User: The target is a Paenibacillus protein with a cro/C1-type helix-turn-helix domain, and the binder is an antibody Fv.

Target: MTDREQVLLGKRIRDIRKARGYSQEHLAEISGFHYTYIGGLERAQKNVTLANLIKIASALEVGVYDLFEYTRISSTTDKKSSDIEKIMEVLIKLPTRDVKKIKDFVYNMFEDKI

Starting antibody: VH: QVQLQQSDAELVKPGASVKISCKASGYLAIYFKSHWVKQKPEQGLEWIGYILIFNGYKKYNEKFKGKATLTADKSSSTAYMQLNSLTSEDSAVYFCKMGPVYYWGQGTTLTVSS VL: DIVMTQSQKFMSTSLGNRVSVTCKASQNIGKNLAWFQQKPGQSPKTLIYSATKRMSGVPDRFTGSGSGTDFTLTINNVQSEDLAEYFCQQYYGGTRTFGGGTKLEIK

Modelled complex:
């Protein structure tokens, strides 16, 4: 994740948190982090794992893809971006077992490019 | 997708306690808020509270403090609600509701004989 | 507590019509509002979250609008399967309250 993407992610998290009426301390409490981690994330001073993004998105009552709305808006609305969003919508509806199968398939098919 | 399976309907005597379960399918379900909602026949919905399965954080509607106790078992991805000192006013359908995409369980009917 | 008011308890319409279900919050809740559909004997189904965002799989004829205190669920081209009770719910600040519901019927 680039520095620009970290900045946009941090701004998006801050904006959603404020919209929910949460302090950084309250969001940290709900999601199971120290409040300095939330502050650092909002100021783009922390890399974040997918697991930690899931905890934050759940605490904020949004999907993980909502945390990247500013990144999506700032990039062009090209065909690739649209297709990625469609794939994510399908994966969210699938059981974890099937999502794992898809992950394994994608890694096996494209391992020389990733 | 997350699927929620609630425990079977209960018929109980006044003064007893009951524990209703809500088992979530899907590996990531433990990160979602597990909400509990009460619905009496011909009446609206009342929010009881929520618990986060992965860290045990919980929040109650003040109206239900003392009546309801929320717990969770992380290893089985199960949220529980215990209702104490049951009266006929506790007869209702109880739903669990989980996740940022707001999946609902099938409901558990509680009947308290007067 | 944040009180959610649905002033219309019942609404009647004809197939193909447009209907609007309203919901008013007792204080500014921003866009922290969801809409649910419940058919008799069934669990509620989430239609709209964040006041305006459709859940995946919800037909485009359902639209949510509003922010702050006044919110509307609009159902365009009403179909027979849309006959249900509709509830709003606020989630500002981590608490939840529901509106009293609006039952949609066909004439």
């Amino acid at each position: 994740m680039t520095d620009r993407e970290q900045v946009l992610l941090g701004k998006r998290i801050r904006d959603i948190r404020k919209a929910r009426g949460y302090s950084q301390e309250h969001l940290a409490e709900i999601s199971g982090f120290h409040y300095t981690y939330i502050g650092g994330l909002e100021r783009a001073q922390k890399n974040v794992t997918l697991a930690n993004l899931i905890k934050i998105a759940s605490a904020l009552e949004v999907g993980v893809y909502d945390l990247f709305e500013y990144t999506r808006i700032s990039s062009t609305t090209d065909k690739k971006s649209s297709d990625i969003e469609k794939i994510m919508e399908v994966l969210i509806k699938l059981p974890t077992r099937d999502v794992k199968k898809i992950k394994d398939f994608v890694y096996n098919m494209f391992e020389d490019k990733i | 997708q997350v699927q929620l399976q609630q425990s079977d309907a209960e018929l109980v005597k006044p003064g007893a306690s009951v524990k209703i379960s809500c088992k979530a399918s899907g590996y990531l379900a433990i990160y979602f808020k597990s909400h509990w909602v009460k619905q009496k026949p011909e009446q609206g919905l009342e929010w009881i509270g929520y618990i986060l399965i992965f860290n045990g954080y919980k929040k109650y509607n003040e109206k239900f403090k003392g009546k309801a106790t929320l717990t969770a078992d992380k290893s089985s991805s199960t949220a529980y609600m215990q209702l104490n000192s049951l009266t006929s006013e506790d007869s209702a359908v109880y739903f669990c509701k989980m996740g940022p995409v707001y999946y609902w369980g099938q409901g558990t009917t509680l009947t308290v004989s007067s | 507590d944040i009180v959610m008011t649905q002033s219309q308890k019942f609404m009647s319409t004809s197939l193909g019509n447009r209907v609007s279900v309203t919901c008013k919050a007792s204080q500014n809740i921003g866009k922290n509002l969801a809409w649910f559909q419940q058919k008799p004997g069934q669990s509620p189904k989430t239609l709209i979250y964040s006041a305006t965002k459709r859940m995946s799989g919800v037909p485009d004829r359902f639209t949510g609008s509003g922010s702050g205190t006044d919110f509307t669920l609009t159902i365009n081209n009403v179909q027979s399967e849309d006959l249900a009770e509709y509830f709003c719910q606020q989630y500002y600040g981590g608490t939840r309250t529901f509106g009293g519901g609006t039952k949609l019927e066909i004439k």

Where is the site?

Model: It spans helices and adjoining loops, around Ala19 to Tyr22, Glu29 to Gly32 and Ile54 to Gly63. Residues marked heavy or light are the antibody's, numbered sequentially along each chain; unmarked ones are the target's. All structures and outcomes here are computed predictions, with nothing measured. Each mutant is compared with the parent, the best design so far.

User: Take heavy Phe54→Gln + heavy Pro100→Tyr + light Tyr92→Leu. The phenylalanine rests on Ser31 and Lys55, the proline on Glu61 and Val62, and the tyrosine on Arg20 and Gly21. Stronger or weaker?

Model: Predicted weaker, with no reliable pose. Losing aromatic packing may hurt, as may crowding near Val62.

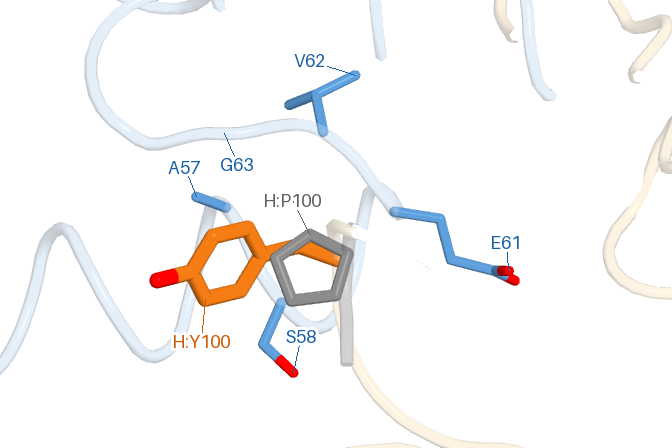
Heavy Pro100→Tyr near Glu61 and Val62, with the old side chain gray, the new one orange and target residues blue. Each close-up shows one of several predicted models, with close polar atoms joined by dashes; the discussion ignores those that don't recur across predictions.

User: Imagine heavy Gly99→Glu + light Gly30→Asn + light Thr52→Ser, where no old residue makes steady contact. How would affinity compare?

Model: Predicted affinity is higher, making this the parent. Light Asn30 hydrogen-bonds to Ala19's backbone, light Gly93's backbone bonds to Tyr22, and light Lys53 no longer sits near like-charged Arg12. These gains may outweigh placing heavy Glu99 beside negative Glu61. Light Ser52 makes no steady contact, and no change can be credited alone.

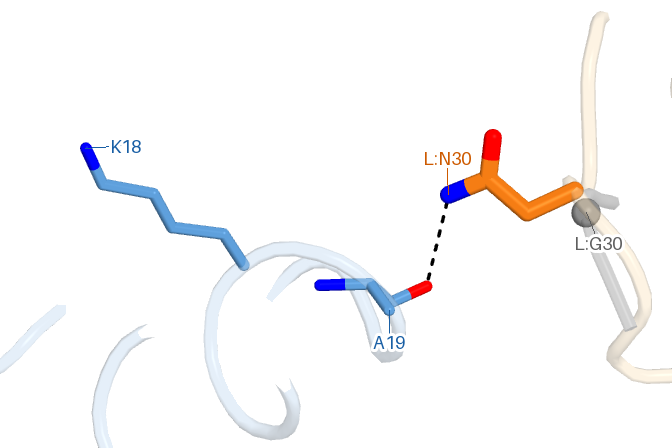
Light Gly30→Asn near Lys18 and Ala19.

User: Heavy Tyr57 lies against Glu29 and Ile30, light Gly93's backbone bonds to Arg20 and Tyr22, and light Arg96 salt-bridges Glu61. How is binding following heavy Tyr57→Phe + light Gly93→Phe + light Arg96→Lys?

Model: Far worse in the prediction, and the pose is uncertain. A ring replacing glycine could disrupt the close backbone approach, while lysine keeps the charge but changes the bridge's geometry.

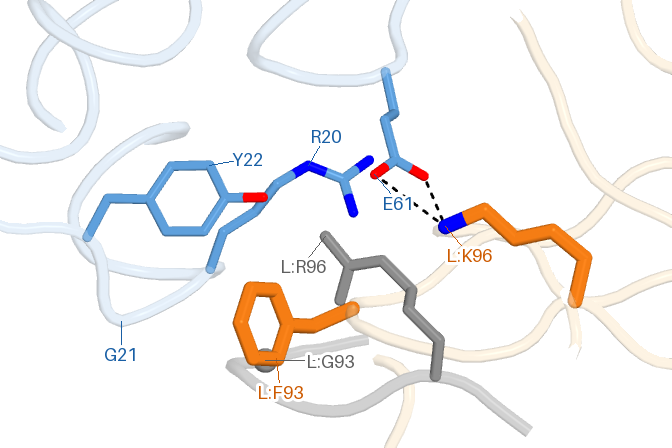
Light Gly93→Phe + light Arg96→Lys near Arg20, Tyr22 and Glu61.

User: Light Gly94 only grazes Tyr22 and His26. Is light Gly94→Ser enhancing, reducing or neutral?

Model: Strongly affinity-reducing, as modelled, with no dependable pose. Such faint contacts don't explain the drop in this parent.

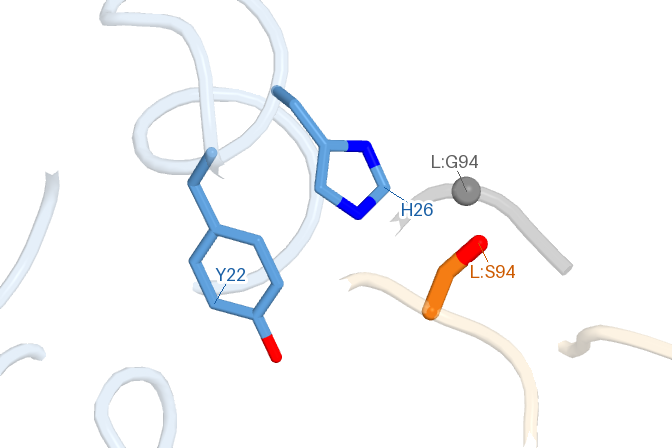
Light Gly94→Ser near Tyr22 and His26.

User: Light Lys31 has no steady contact. After light Lys31→Gly, does binding go down?

Model: No, predicted binding goes up, so this becomes the parent. Light Gly31 makes no steady contact either, and some packing disappears: heavy Leu28 on Ile54, heavy Tyr31 on Lys55 and heavy Leu52 on Ile30. The contacts don't explain the gain, though removing a positive charge or loosening the loop might.

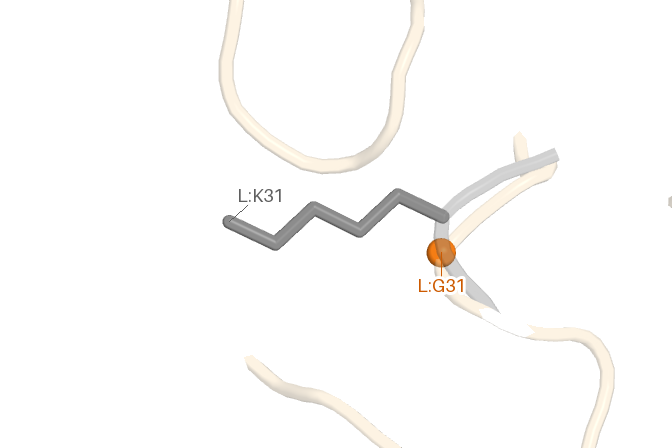
Light Lys31→Gly, with no target residue close enough to draw.

User: Light Gly94 still brushes Tyr22 and His26. True or false: with light Gly94→Ser, this parent binds less well.

Model: True, much less well by prediction, again without a trustworthy pose. Shortening light position 31 doesn't rescue the serine.

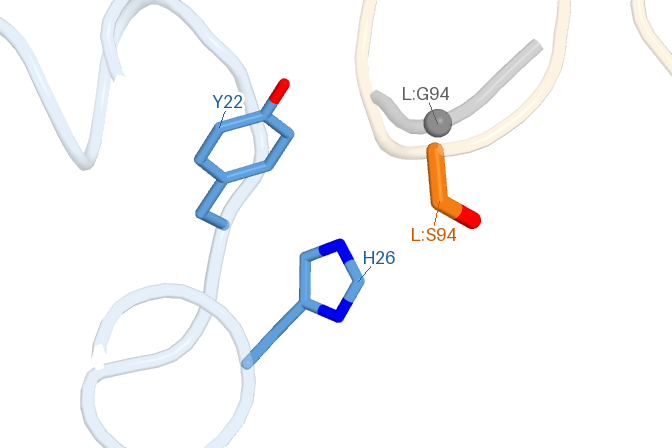
Light Gly94→Ser beside Tyr22 and His26.

User: Consider heavy Phe54→Asn + heavy Asn55→Leu + light Arg96→Gln. The old residues respectively pack against Lys55, hydrogen-bond to Ile30's backbone and pair with Glu61. Stronger or weaker?

Model: Predicted far weaker, with no settled pose. Leucine's side chain cannot hydrogen-bond, glutamine cannot form a salt bridge, and asparagine offers little nonpolar surface. Any of these could contribute.

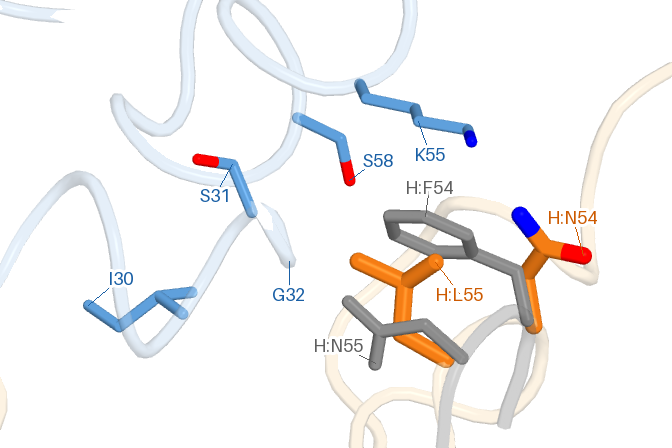
Heavy Phe54→Asn + heavy Asn55→Leu near Ile30, Ser31 and Lys55.

User: Imagine heavy Tyr31→Arg + heavy Phe54→Tyr + light Asn30→Leu. The tyrosine touches Ile54 and bonds through its backbone to Ser58, the phenylalanine meets Lys55, and the asparagine bonds to Ala19. How would affinity compare?

Model: Computed affinity is much lower, and the pose is unreliable. Arginine probably suits nonpolar Ile54 and nearby positive Lys55 poorly, and leucine gives up the Ala19 bond.

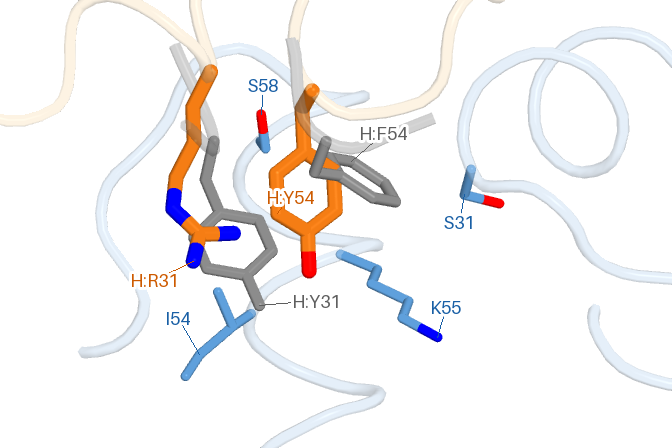
Heavy Tyr31→Arg + heavy Phe54→Tyr near Ile54, Lys55 and Ser58.

User: Heavy Tyr50 just brushes Ile30. How does binding compare following heavy Tyr50→Val?

Model: It is predicted to be worse. Valine makes no steady target contact. So little direct contact is lost that the ring may matter mainly by supporting neighboring binder residues.

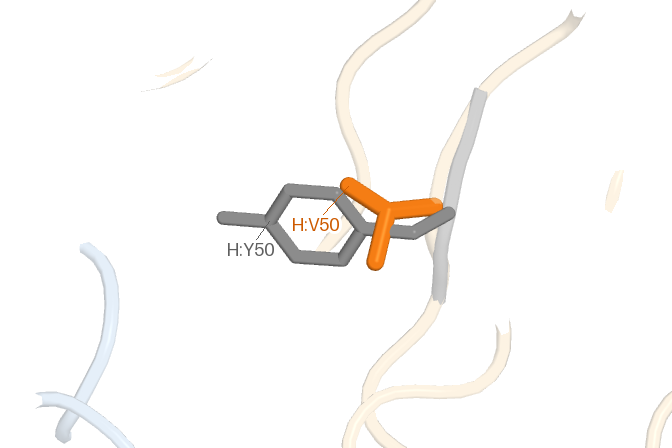
Heavy Tyr50→Val, with the parent laid onto the mutant's pose and no target residue close enough to draw.

User: Classify heavy Phe32→Leu + heavy Tyr57→Asp + heavy Pro100→Asn. The phenylalanine skims Ser58, the tyrosine covers Glu29 and Ile30, and the proline contacts Glu61 and Val62.

Model: Sharply affinity-reducing in the prediction, with no convincing pose. Aspartate may repel Glu29 while uncovering Ile30, and asparagine lacks proline's rigidity and nonpolar surface.

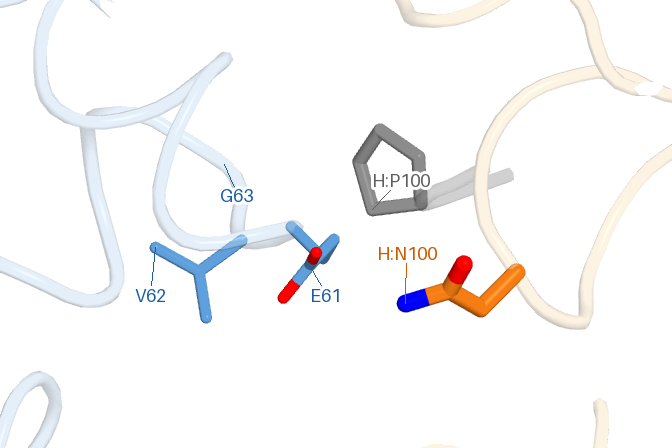
Heavy Pro100→Asn near Glu61, Val62 and Gly63, with the mutant laid onto the parent's pose.

User: Heavy Tyr102 has no lasting target contact. Does heavy Tyr102→His lower binding?

Model: No, predicted binding stays about level, and the parent stands. Histidine also makes no steady contact, which probably explains the tolerance. Heavy Leu52 regains Ile30, while light Gly93 loses its Tyr22 bond.

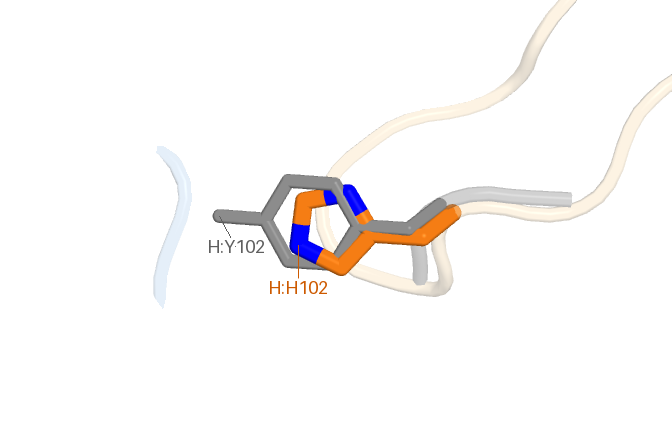
Heavy Tyr102→His, with the parent laid onto the mutant's pose and no target residue close enough to draw.

User: Take heavy Lys33→Tyr + heavy Asn55→His + light Tyr92→Glu. The lysine hydrogen-bonds to Tyr22 and Ala59's backbone, packs against Ala59 and Glu61, and salt-bridges Glu61. The asparagine bonds to Ile30, and the tyrosine lies on Arg20 and Gly21. True or false: binding suffers.

Model: True, predicted binding falls greatly, and no pose is reliable. Tyrosine may be too bulky at heavy position 33, histidine may miss the backbone bond, and glutamate lacks a ring to lay against Arg20.

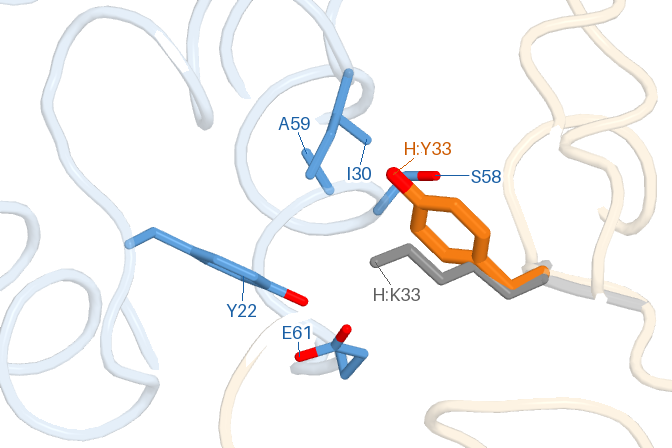
Heavy Lys33→Tyr near Tyr22, Ala59 and Glu61, with the mutant laid onto the parent's pose.

User: Is heavy Phe54→Arg + heavy Tyr57→Trp + light Gly94→Ala stronger or weaker? The old residues respectively touch Lys55, cover Glu29 and Ile30, and graze Tyr22 and His26.

Model: Predicted much weaker, with an uncertain pose. Arginine could repel Lys55 and tryptophan could crowd Ile30. Alanine is also suspect, given serine's result in this parent.

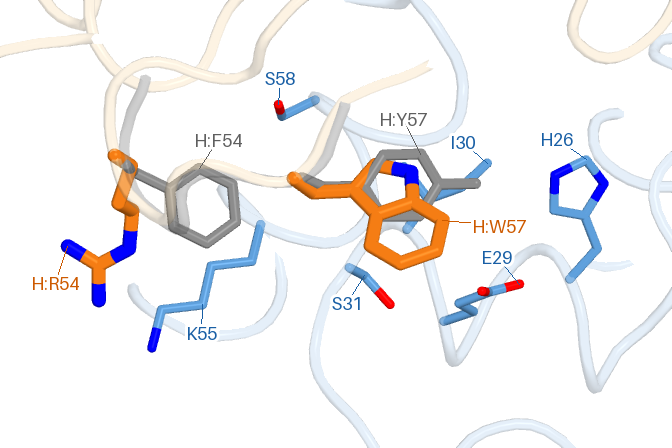
Heavy Phe54→Arg + heavy Tyr57→Trp near Glu29, Ile30 and Lys55, with the mutant laid onto the parent's pose.

User: Imagine heavy Asn55→Thr + light Tyr92→Thr + light Gly93→Leu. The asparagine bonds to Ile30, the tyrosine packs against Arg20 and Gly21, and the glycine's backbone bonds to Arg20 and Tyr22. How would affinity compare?

Model: Expected affinity is far lower, without a dependable pose. Threonine may be too short for either role, and leucine may push the light-chain loop off Arg20.

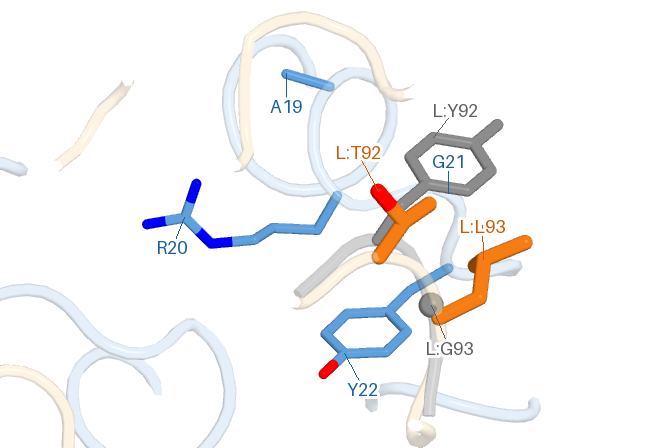
Light Tyr92→Thr + light Gly93→Leu near Arg20, Gly21 and Tyr22, with the mutant laid onto the parent's pose.

User: Heavy Ile30 has no steady contact, heavy Lys33 engages Tyr22, Ala59 and Glu61, and light Gly94 skims Tyr22 and His26. How is binding following heavy Ile30→Glu + heavy Lys33→Val + light Gly94→Ser?

Model: Far better by prediction, making this the parent. Heavy Val33 packs against Glu61, and heavy His35 now hydrogen-bonds to it. Heavy Leu28 and heavy Leu52 regain Ile54 and Ile30 respectively, while heavy Pro100 loses Glu61. Heavy Glu30 makes no steady contact, and light Ser94 only grazes Tyr22 and His26.

The smaller valine may let Glu61 settle against the histidine. Serine alone hurts this same background, so one or both heavy changes apparently offset or alter its effect.

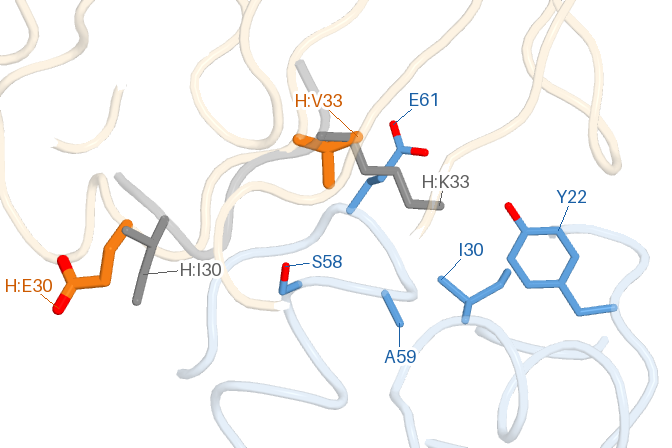
Heavy Ile30→Glu + heavy Lys33→Val, with Tyr22, Ala59 and Glu61 among the target residues drawn.

User: Which design is best overall?

Model: That one, with a confidently modelled interface and far better predicted binding than the start. It carries heavy Ile30→Glu + heavy Lys33→Val + heavy Gly99→Glu + light Gly30→Asn + light Lys31→Gly + light Thr52→Ser + light Gly94→Ser.

Its sequence: VH: QVQLQQSDAELVKPGASVKISCKASGYLAEYFVSHWVKQKPEQGLEWIGYILIFNGYKKYNEKFKGKATLTADKSSSTAYMQLNSLTSEDSAVYFCKMEPVYYWGQGTTLTVSS VL: DIVMTQSQKFMSTSLGNRVSVTCKASQNINGNLAWFQQKPGQSPKTLIYSASKRMSGVPDRFTGSGSGTDFTLTINNVQSEDLAEYFCQQYYGSTRTFGGGTKLEIK

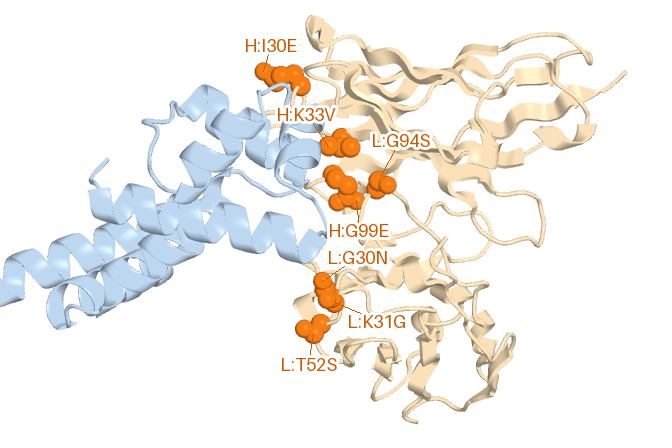
The whole final complex, with the target pale blue, the binder pale orange and side chains that differ from the start as orange spheres.

User: What does this target want from a binder?

Model: The predictions favor nonpolar and aromatic cover on its helices: heavy Leu28 and heavy Tyr31 on Ile54, heavy Phe54 on Lys55 and Ser58, and heavy Leu52 and heavy Tyr57 on Ile30. Heavy Pro100 covers Val62. Heavy Asn55 and light Asn32 supply hydrogen bonds to the backbones of Ile30 and Ala19.

Around Arg20, they favor the rings of light Tyr91 and light Tyr92, plus light Gly93 for a close backbone approach. Around Glu61, they favor light Arg96's positive charge, heavy His35's hydrogen bond and compact heavy Val33.

They disfavor replacing heavy Tyr50 with valine, or light Gly94 with serine on its own. Bulk at light position 93, lost aromatic packing and like charges facing Glu29 or Lys55 also look risky, though those appear only in combined changes.